Substitutions in a minibinder against a Microbacteriaceae sensor histidine kinase

The binder covers a surface made mostly of β-strands and their adjoining loops, where small side chains and prolines lie among charged residues and threonines. The target is a sensor histidine kinase from Microbacteriaceae, possibly just one domain of it, and the binder has 93 residues. Every structure and outcome here reflects a computational prediction of the interface rather than an experiment.

Target sequence: SSALRFIRELAPPSLDAWLAAPLGRLSAQWRREGLRIDVAVPPLESPLPMDVQTALLRIAQGAVANVAQHADASVVEIGLAVTAAHATLTVRDDGMGFDPARVGADASASDSFGLRAMAQRVEQLGGSLDVDSAPGRGTTITAILEVEP

Starting binder: GLYGYRIVVDENGNVRVEKPYPLDNSKLAREAANVAFMIWAAFSRGDESLLEEDYSPELLRAAIEVLRRAFSSDFAKEVVKKLEEKLKEVEAQ

Modelled complex:
Amino acid sequence: SSALRFIRELAPPSLDAWLAAPLGRLSAQWRREGLRIDVAVPPLESPLPMDVQTALLRIAQGAVANVAQHADASVVEIGLAVTAAHATLTVRDDGMGFDPARVGADASASDSFGLRAMAQRVEQLGGSLDVDSAPGRGTTITAILEVEP
Amino acid sequence: GLYGYRIVVDENGNVRVEKPYPLDNSKLAREAANVAFMIWAAFSRGDESLLEEDYSPELLRAAIEVLRRAFSSDFAKEVVKKLEEKLKEVEAQ
């Protein structure tokens, strides 16, 4: 698959290189002039489990697609924090935002934002997804996944 | 090492990765990156409570540097200012 091929093209087994290229390809697919994507990944003592890495990539891809399609943003910031038990991926944009209660109540709008697909993926791995947004403010999507040996 | 980098899409759709600075893979660098990103993430949700935790001056200085190199938004700059205020409080001990 494209995701597996992409991972094998990355430099040493850290998240910084394999997250960068798929996110860049997604941005080029949408062709938004002036959109900057800043990605920050801490050094890791060991690689995250592959299913966690794949899930983080898929969530980041969905979140960036949401920004590119809906937010009219100029900057997306993607940060990863890793504790002993959890990986927390945060995607923040400076766009126009939306009302999560209204979008969540409208199944057609929720599907357009990809929120259901993101939540389902996180739930399949026992994690949680949070969306903080309001009209006139940017959007922050936070996914927390368990990291177990 | 620590990886702070940026994906840039130019007006022609070409993608390149700009890495502002690699950081070492020390325990301090790992802790600093995680502290920086956890505080930034909490601020993104309107939660400043992580500033109430105990942090060494060395950890705060490193976290400030990580965040400055990782993100350039006005929001990230505000988080840095809050970390600098916390550092002053800790150093005034």

At the start, the binder's first helix lies across the target's strands, and its loop carrying Phe71, Ser72 and Ser73 sits by target Arg36, Asp38 and Glu77. Binder Tyr5 and Ile7 form backbone hydrogen bonds with target Val39 and Ile37. All substitutions are in the binder.

1. Ser44Tyr is predicted to weaken binding greatly relative to the starting design. In the first helix, serine rests against target Thr140 and hydrogen-bonds to it through its backbone. Tyrosine loses that bond, although it reaches target Arg92 and Asp132 and bonds to the backbone of Arg137. The ring may be too bulky for the helix to sit closely. The start remains the running best.

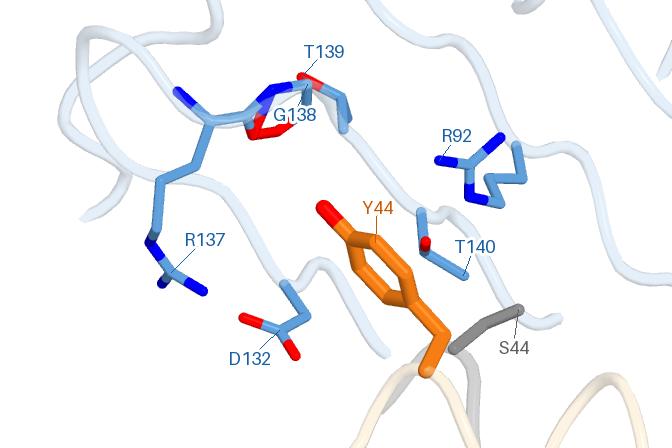
Ser44Tyr, with the old side chain gray, the new one orange and target residues, including Arg92, Asp132, Arg137 and Thr140, blue. These views use one predicted model apiece and draw its polar contacts as dashes; the text goes by what most predictions agree on, which may be fewer bonds.

2. Phe71Trp underperforms the running best in silico. The loop phenylalanine lies against target Asp38, Ala40, Glu77 and Ile78, and tryptophan trades Ile78 for Gly79. Elsewhere, binder Tyr5 and Ile7 lose their backbone bonds to the target, suggesting that the larger ring disturbs how the binder is seated. Phenylalanine stays.

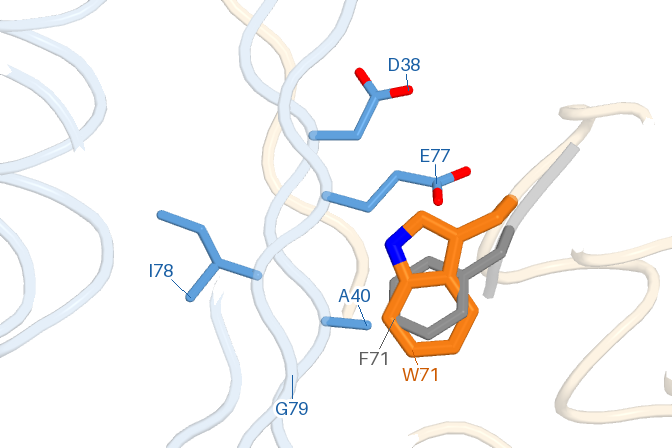
Phe71Trp beside target Asp38, Ala40, Glu77, Ile78 and Gly79.

3. With Ile7Leu and Ala70Leu, the design is predicted to bind more weakly. In the binder's first strand, Leu7 keeps the backbone bond to target Ile37, but its packing moves from target Ala20, Ile37 and Val39 to Leu23. In the third helix, Leu70 presses on target Ala40, which alanine only grazes. Either the altered branching or the added bulk could be responsible, and neither is kept.

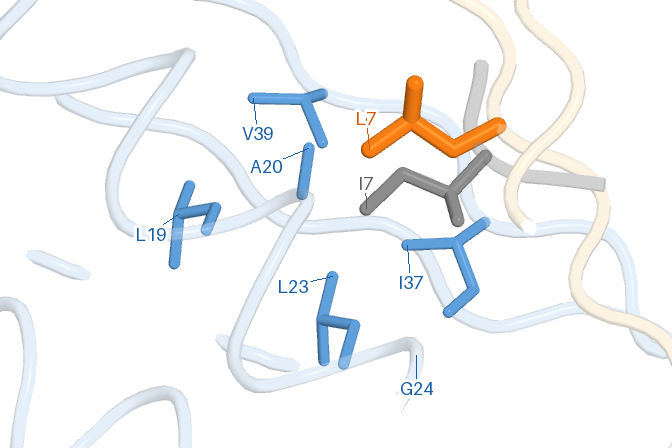
Ile7Leu among target Ala20, Leu23, Ile37 and Val39.

4. Arg30Ser with Phe71Asp underperforms by a wide margin in silico and is discarded. The variant cannot be placed reliably, so its contacts are unknown. In the running best, binder Arg30 lies along target Pro43 and Leu44 and forms a salt bridge with Glu45, which serine cannot make. Aspartate would put a negative charge near target Asp38 and Glu77. Both changes are plausible liabilities.

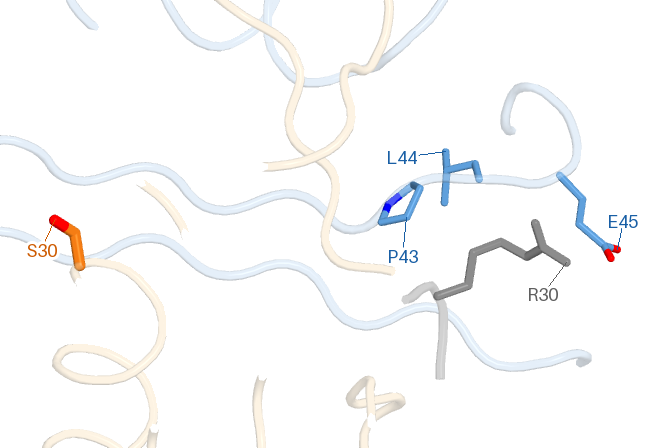
Arg30Ser, with the variant laid onto the earlier pose, near target Pro43, Leu44 and Glu45.

5. Tyr5Phe leaves predicted binding about the same. This loop residue keeps its backbone bond to target Val39 and its contact with Asp16, and without the hydroxyl it also packs against Leu19, Ala20 and Val39. The extra nonpolar contact brings no evident benefit, and the running best is unchanged.

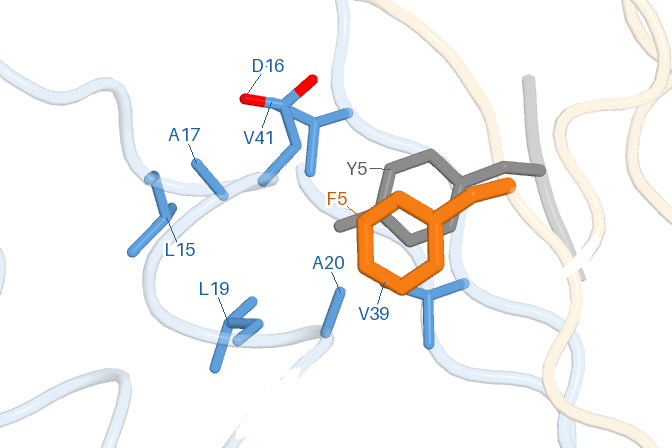
Tyr5Phe near target Asp16, Leu19, Ala20 and Val39.

6. Together, Ser44Ala and Ser73Arg are predicted to weaken binding sharply. Binder Ala44 still touches target Thr140 but no longer bonds to it. Binder Arg73 lies against target Val75 and Glu77, giving up serine's hydrogen bonds to Glu77 and bringing a positive charge close to target Arg36. The backbone bonds of binder Tyr5 and Ile7 also disappear. Lost bonds and repulsion may both contribute, and the pair is dropped.

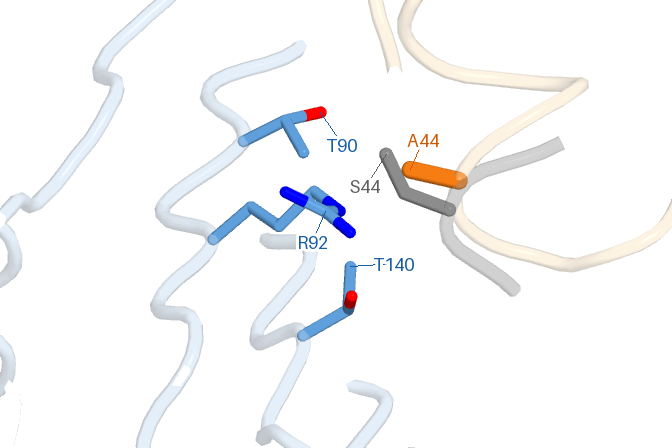
Ser44Ala beside target Thr90, Arg92 and Thr140.

7. The Phe37Ile variant is predicted to bind more tightly and becomes the running best. From the first helix, phenylalanine contacts target Ala40, Pro42 and Leu80. Isoleucine leaves Pro42 and adds Gly79 and Ala81, so a compact, branched side chain may fit this patch of mostly small residues better. Binder Val9 also gains contact with target Arg31, while binder Tyr5 leaves target Asp16.

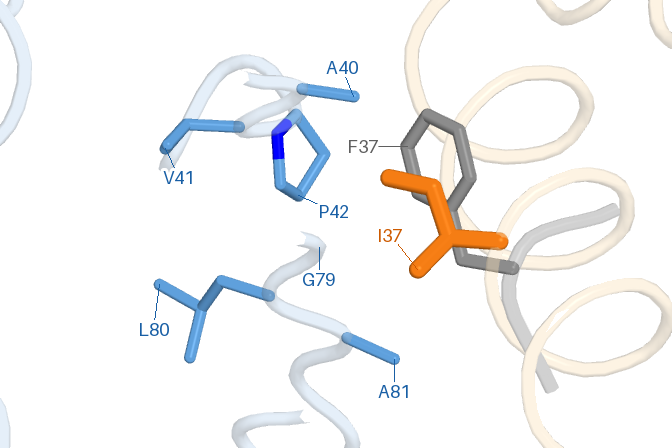
Phe37Ile with target Ala40, Pro42, Gly79, Leu80 and Ala81.

8. Val9Ile performs on a par with the new running best in silico. In the binder's first strand, valine touches target Ser27 and Arg31, whereas isoleucine touches Ser27, Trp30 and Ile37 and forms a backbone bond with Leu35. Binder Tyr5 and Gly13 gain hydrogen bonds too. These gains do not explain the level result, and valine is retained.

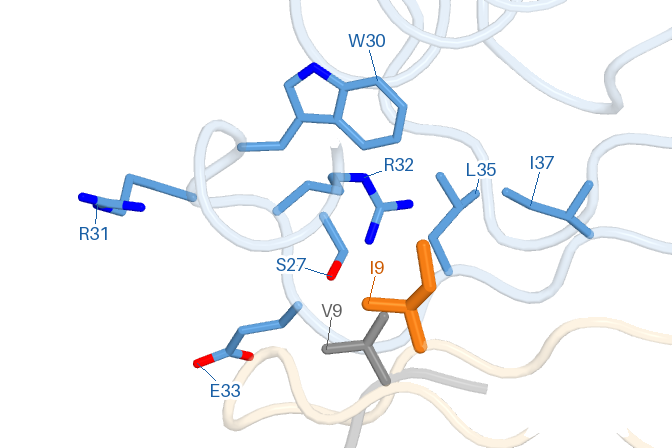
Val9Ile near target Ser27, Trp30, Arg31, Leu35 and Ile37.

9. Arg45Gln and Phe71Gln give a design predicted to bind far more weakly, and both are set aside. No dependable arrangement of the complex emerges. In the running best, binder Arg45 only brushes target Asp130, Asp132 and Thr142, while binder Phe71 is well packed. Losing the ring seems the likelier cause, though this round cannot separate the two.

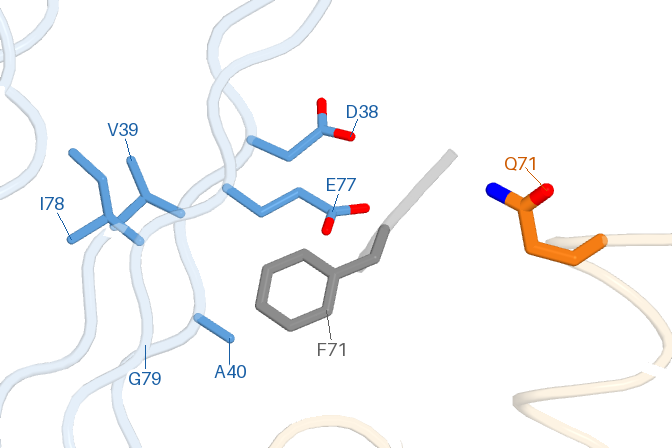
Phe71Gln, with the variant laid onto the earlier pose, by target Asp38, Ala40, Glu77 and Ile78.

10. Ile7Leu combined with Phe71Arg underperforms heavily in silico. Binder Leu7 touches target Ala20 in place of Gly24 and Ile37, and loses the backbone bond to Ile37. Binder Arg71 hydrogen-bonds to the backbones of target Asp38 and Ile78, but retains only the Glu77 part of the ring's packing. The new polar contacts apparently do not repay the combined losses, and neither substitution is kept.

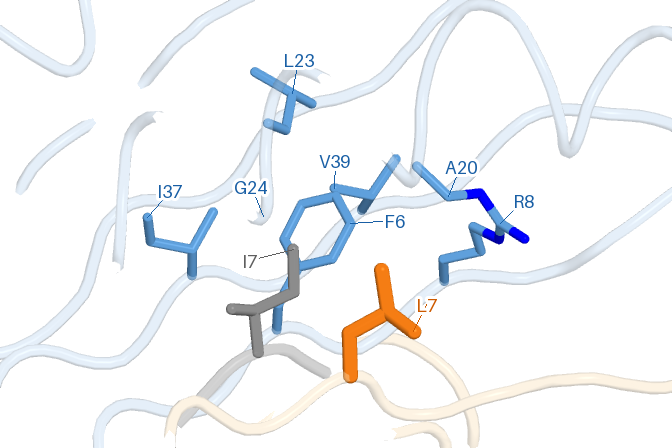
Ile7Leu with target Ala20, Gly24, Ile37 and Val39.

11. Gly1Ser with Trp40Leu is predicted to weaken binding greatly and is not adopted. In the first helix, binder Trp40 covers target Glu77, Gly79 and Thr90 and hydrogen-bonds to Glu77. Leucine, smaller and with no side-chain donor, makes no lasting contact. The binder's new N-terminal serine merely skims target Pro43, so the contacts point toward the missing tryptophan without isolating it.

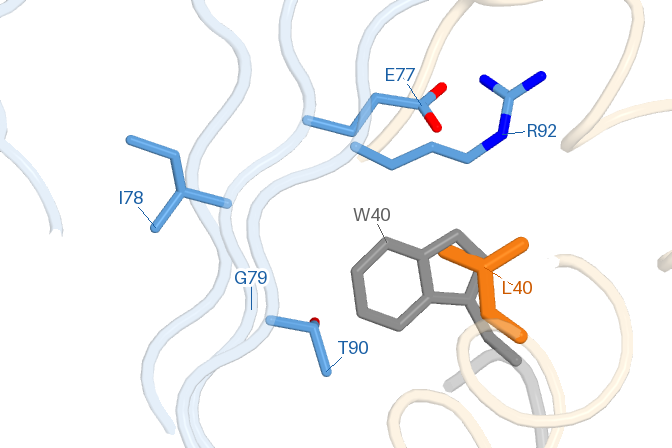
Trp40Leu opposite target Glu77, Gly79, Thr90 and Arg92.

12. Val9Asp and Ala76Arg make little difference to predicted binding. Binder Asp9 gives up valine's packing against target Ser27 and Arg31, keeping only a glancing contact with the latter. In the fourth helix, binder residue 76 hardly reaches target Glu77 as either alanine or arginine. Both positions appear peripheral, and the running best stands.

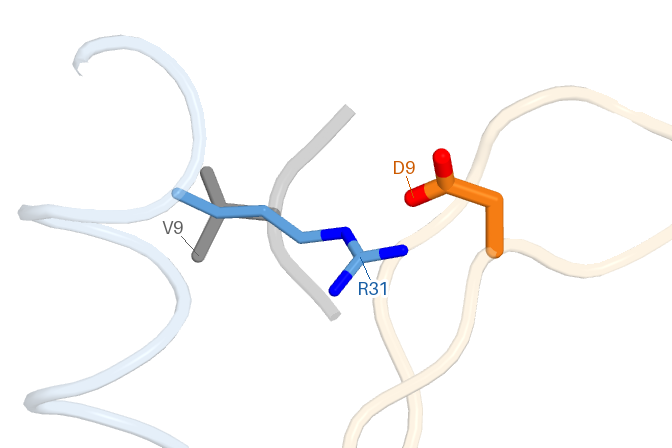
Val9Asp near target Arg31, with the old binder laid onto the new pose.

13. Gly1Ser alone roughly matches the running best in silico and is not carried forward. Neither glycine nor serine holds a consistent contact with the target. Since this substitution is neutral by itself, the large loss in round 11 most likely comes from Trp40Leu.

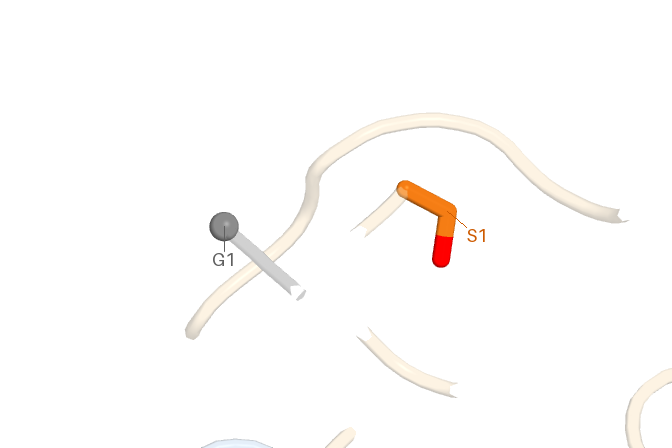
Gly1Ser, with the old binder laid onto the new pose and no target residue close enough to draw.

14. Tyr5Pro with Met38Leu is predicted to strengthen binding, and both join Phe37Ile in the running best. Proline has no backbone NH to donate, and binder residue 5 loses its bond to target Val39 along with its packing against Leu15 and Ala20. In the first helix, binder Leu38 settles on target Ala81, which methionine scarcely meets. The binder shifts: its Asn34, Trp40 and Ala70 gain contacts with target Ala81, Arg92 and Ala40, respectively, while its Leu2, Arg6 and Val9 lose contacts. Closer helix packing may outweigh a looser N-terminal segment, but neither substitution can be credited alone.

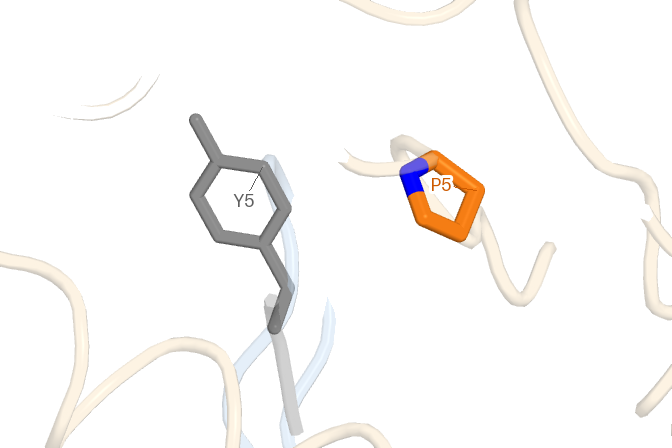
Tyr5Pro, with the old binder laid onto the new pose and no target residue within drawing range.

15. Ala41Val plus Arg45Gln underperforms the running best in silico, so both first-helix substitutions are dropped. Binder Val41 contacts target Thr90 as alanine does. Binder Gln45 keeps a faint contact with target Thr142 but leaves Asp130, Asp132 and Thr140. The pose moves, separating binder Asn34 from target Ala81 and breaking the hydrogen bond from binder Trp40 to target Glu77. Valine's bulk or the loss of positive charge near the aspartates could be the cause.

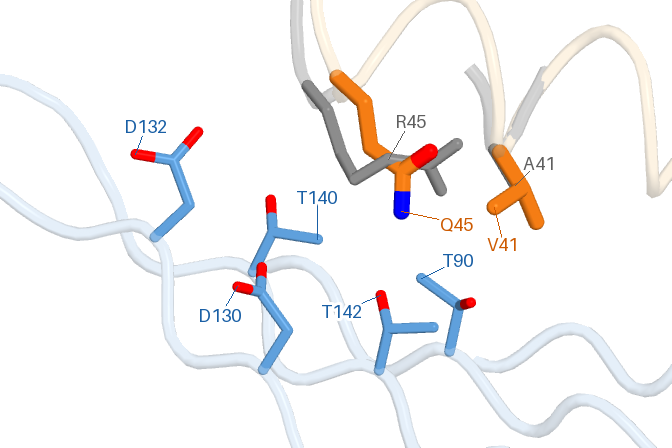
Arg45Gln and Ala41Val with target Thr90, Asp130, Asp132, Thr140 and Thr142.

16. A design carrying Asn34Lys and Ala70Tyr is predicted to bind more weakly and is not kept. Binder Asn34 fits against target Pro42 and Ala81 and hydrogen-bonds to the backbone of Val82, whereas lysine only grazes Val82. Binder Tyr70 touches target Ala40, as alanine already does. The binder shifts, and its Phe71 loses contact with target Val39. The missing amide bond, crowding by tyrosine, or both may account for the result.

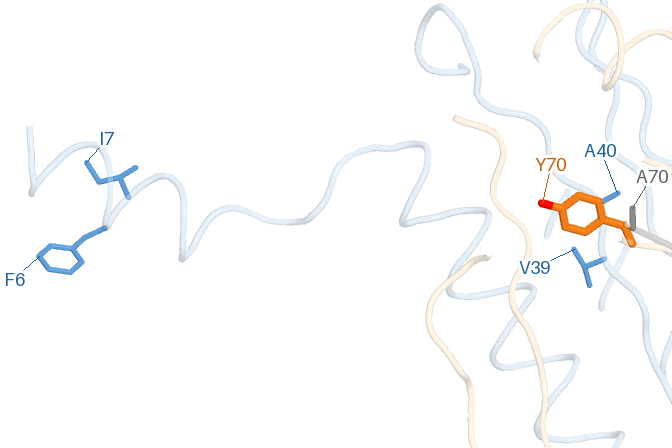
Ala70Tyr near target Phe6, Ile7, Val39 and Ala40.

The best design overall comes from round 14 and carries Tyr5Pro, Phe37Ile and Met38Leu. It is predicted to bind much more tightly than the start, and its interface is modelled with confidence.

Final binder: GLYGPRIVVDENGNVRVEKPYPLDNSKLAREAANVAILIWAAFSRGDESLLEEDYSPELLRAAIEVLRRAFSSDFAKEVVKKLEEKLKEVEAQ

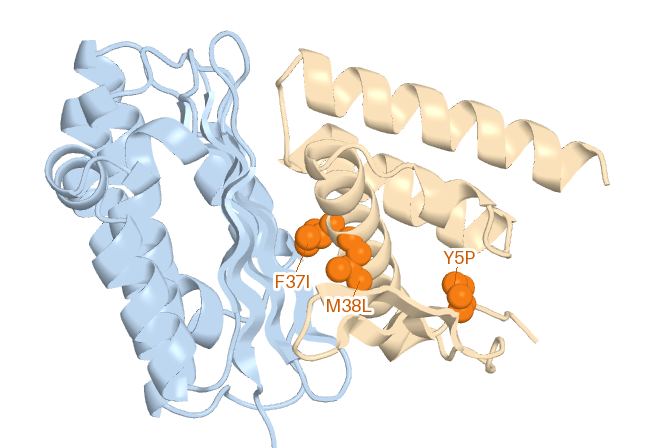
The whole final complex, with the target pale blue, the binder pale orange and side chains that differ from the start as orange spheres.

Against this target, the predictions favor an interface carried by the binder's first helix and the loop holding residues 71 to 73. They prefer isoleucine to phenylalanine at binder position 37, over target Ala40 and Gly79 to Ala81. Binder Leu38 beside it is favored in combination with Pro5. They also favor aromatic anchors on the binder: Trp40, which spans target Glu77 to Arg92 across the strands and bonds to Glu77, and Phe71, where tryptophan underperforms and every variant with a polar or charged replacement, each alongside another substitution, falls far behind.

On the less certain evidence of paired substitutions, the predictions favor keeping binder Arg30 near target Glu45, binder Asn34 and Ser73 as short hydrogen-bonding partners for target Val82 and Glu77, and alanine at binder positions 41 and 70. They disfavor a bulky ring at binder position 44 and, more tentatively, positive charge near target Arg36. Extra contacts from binder positions 5 and 9 bring no predicted gain.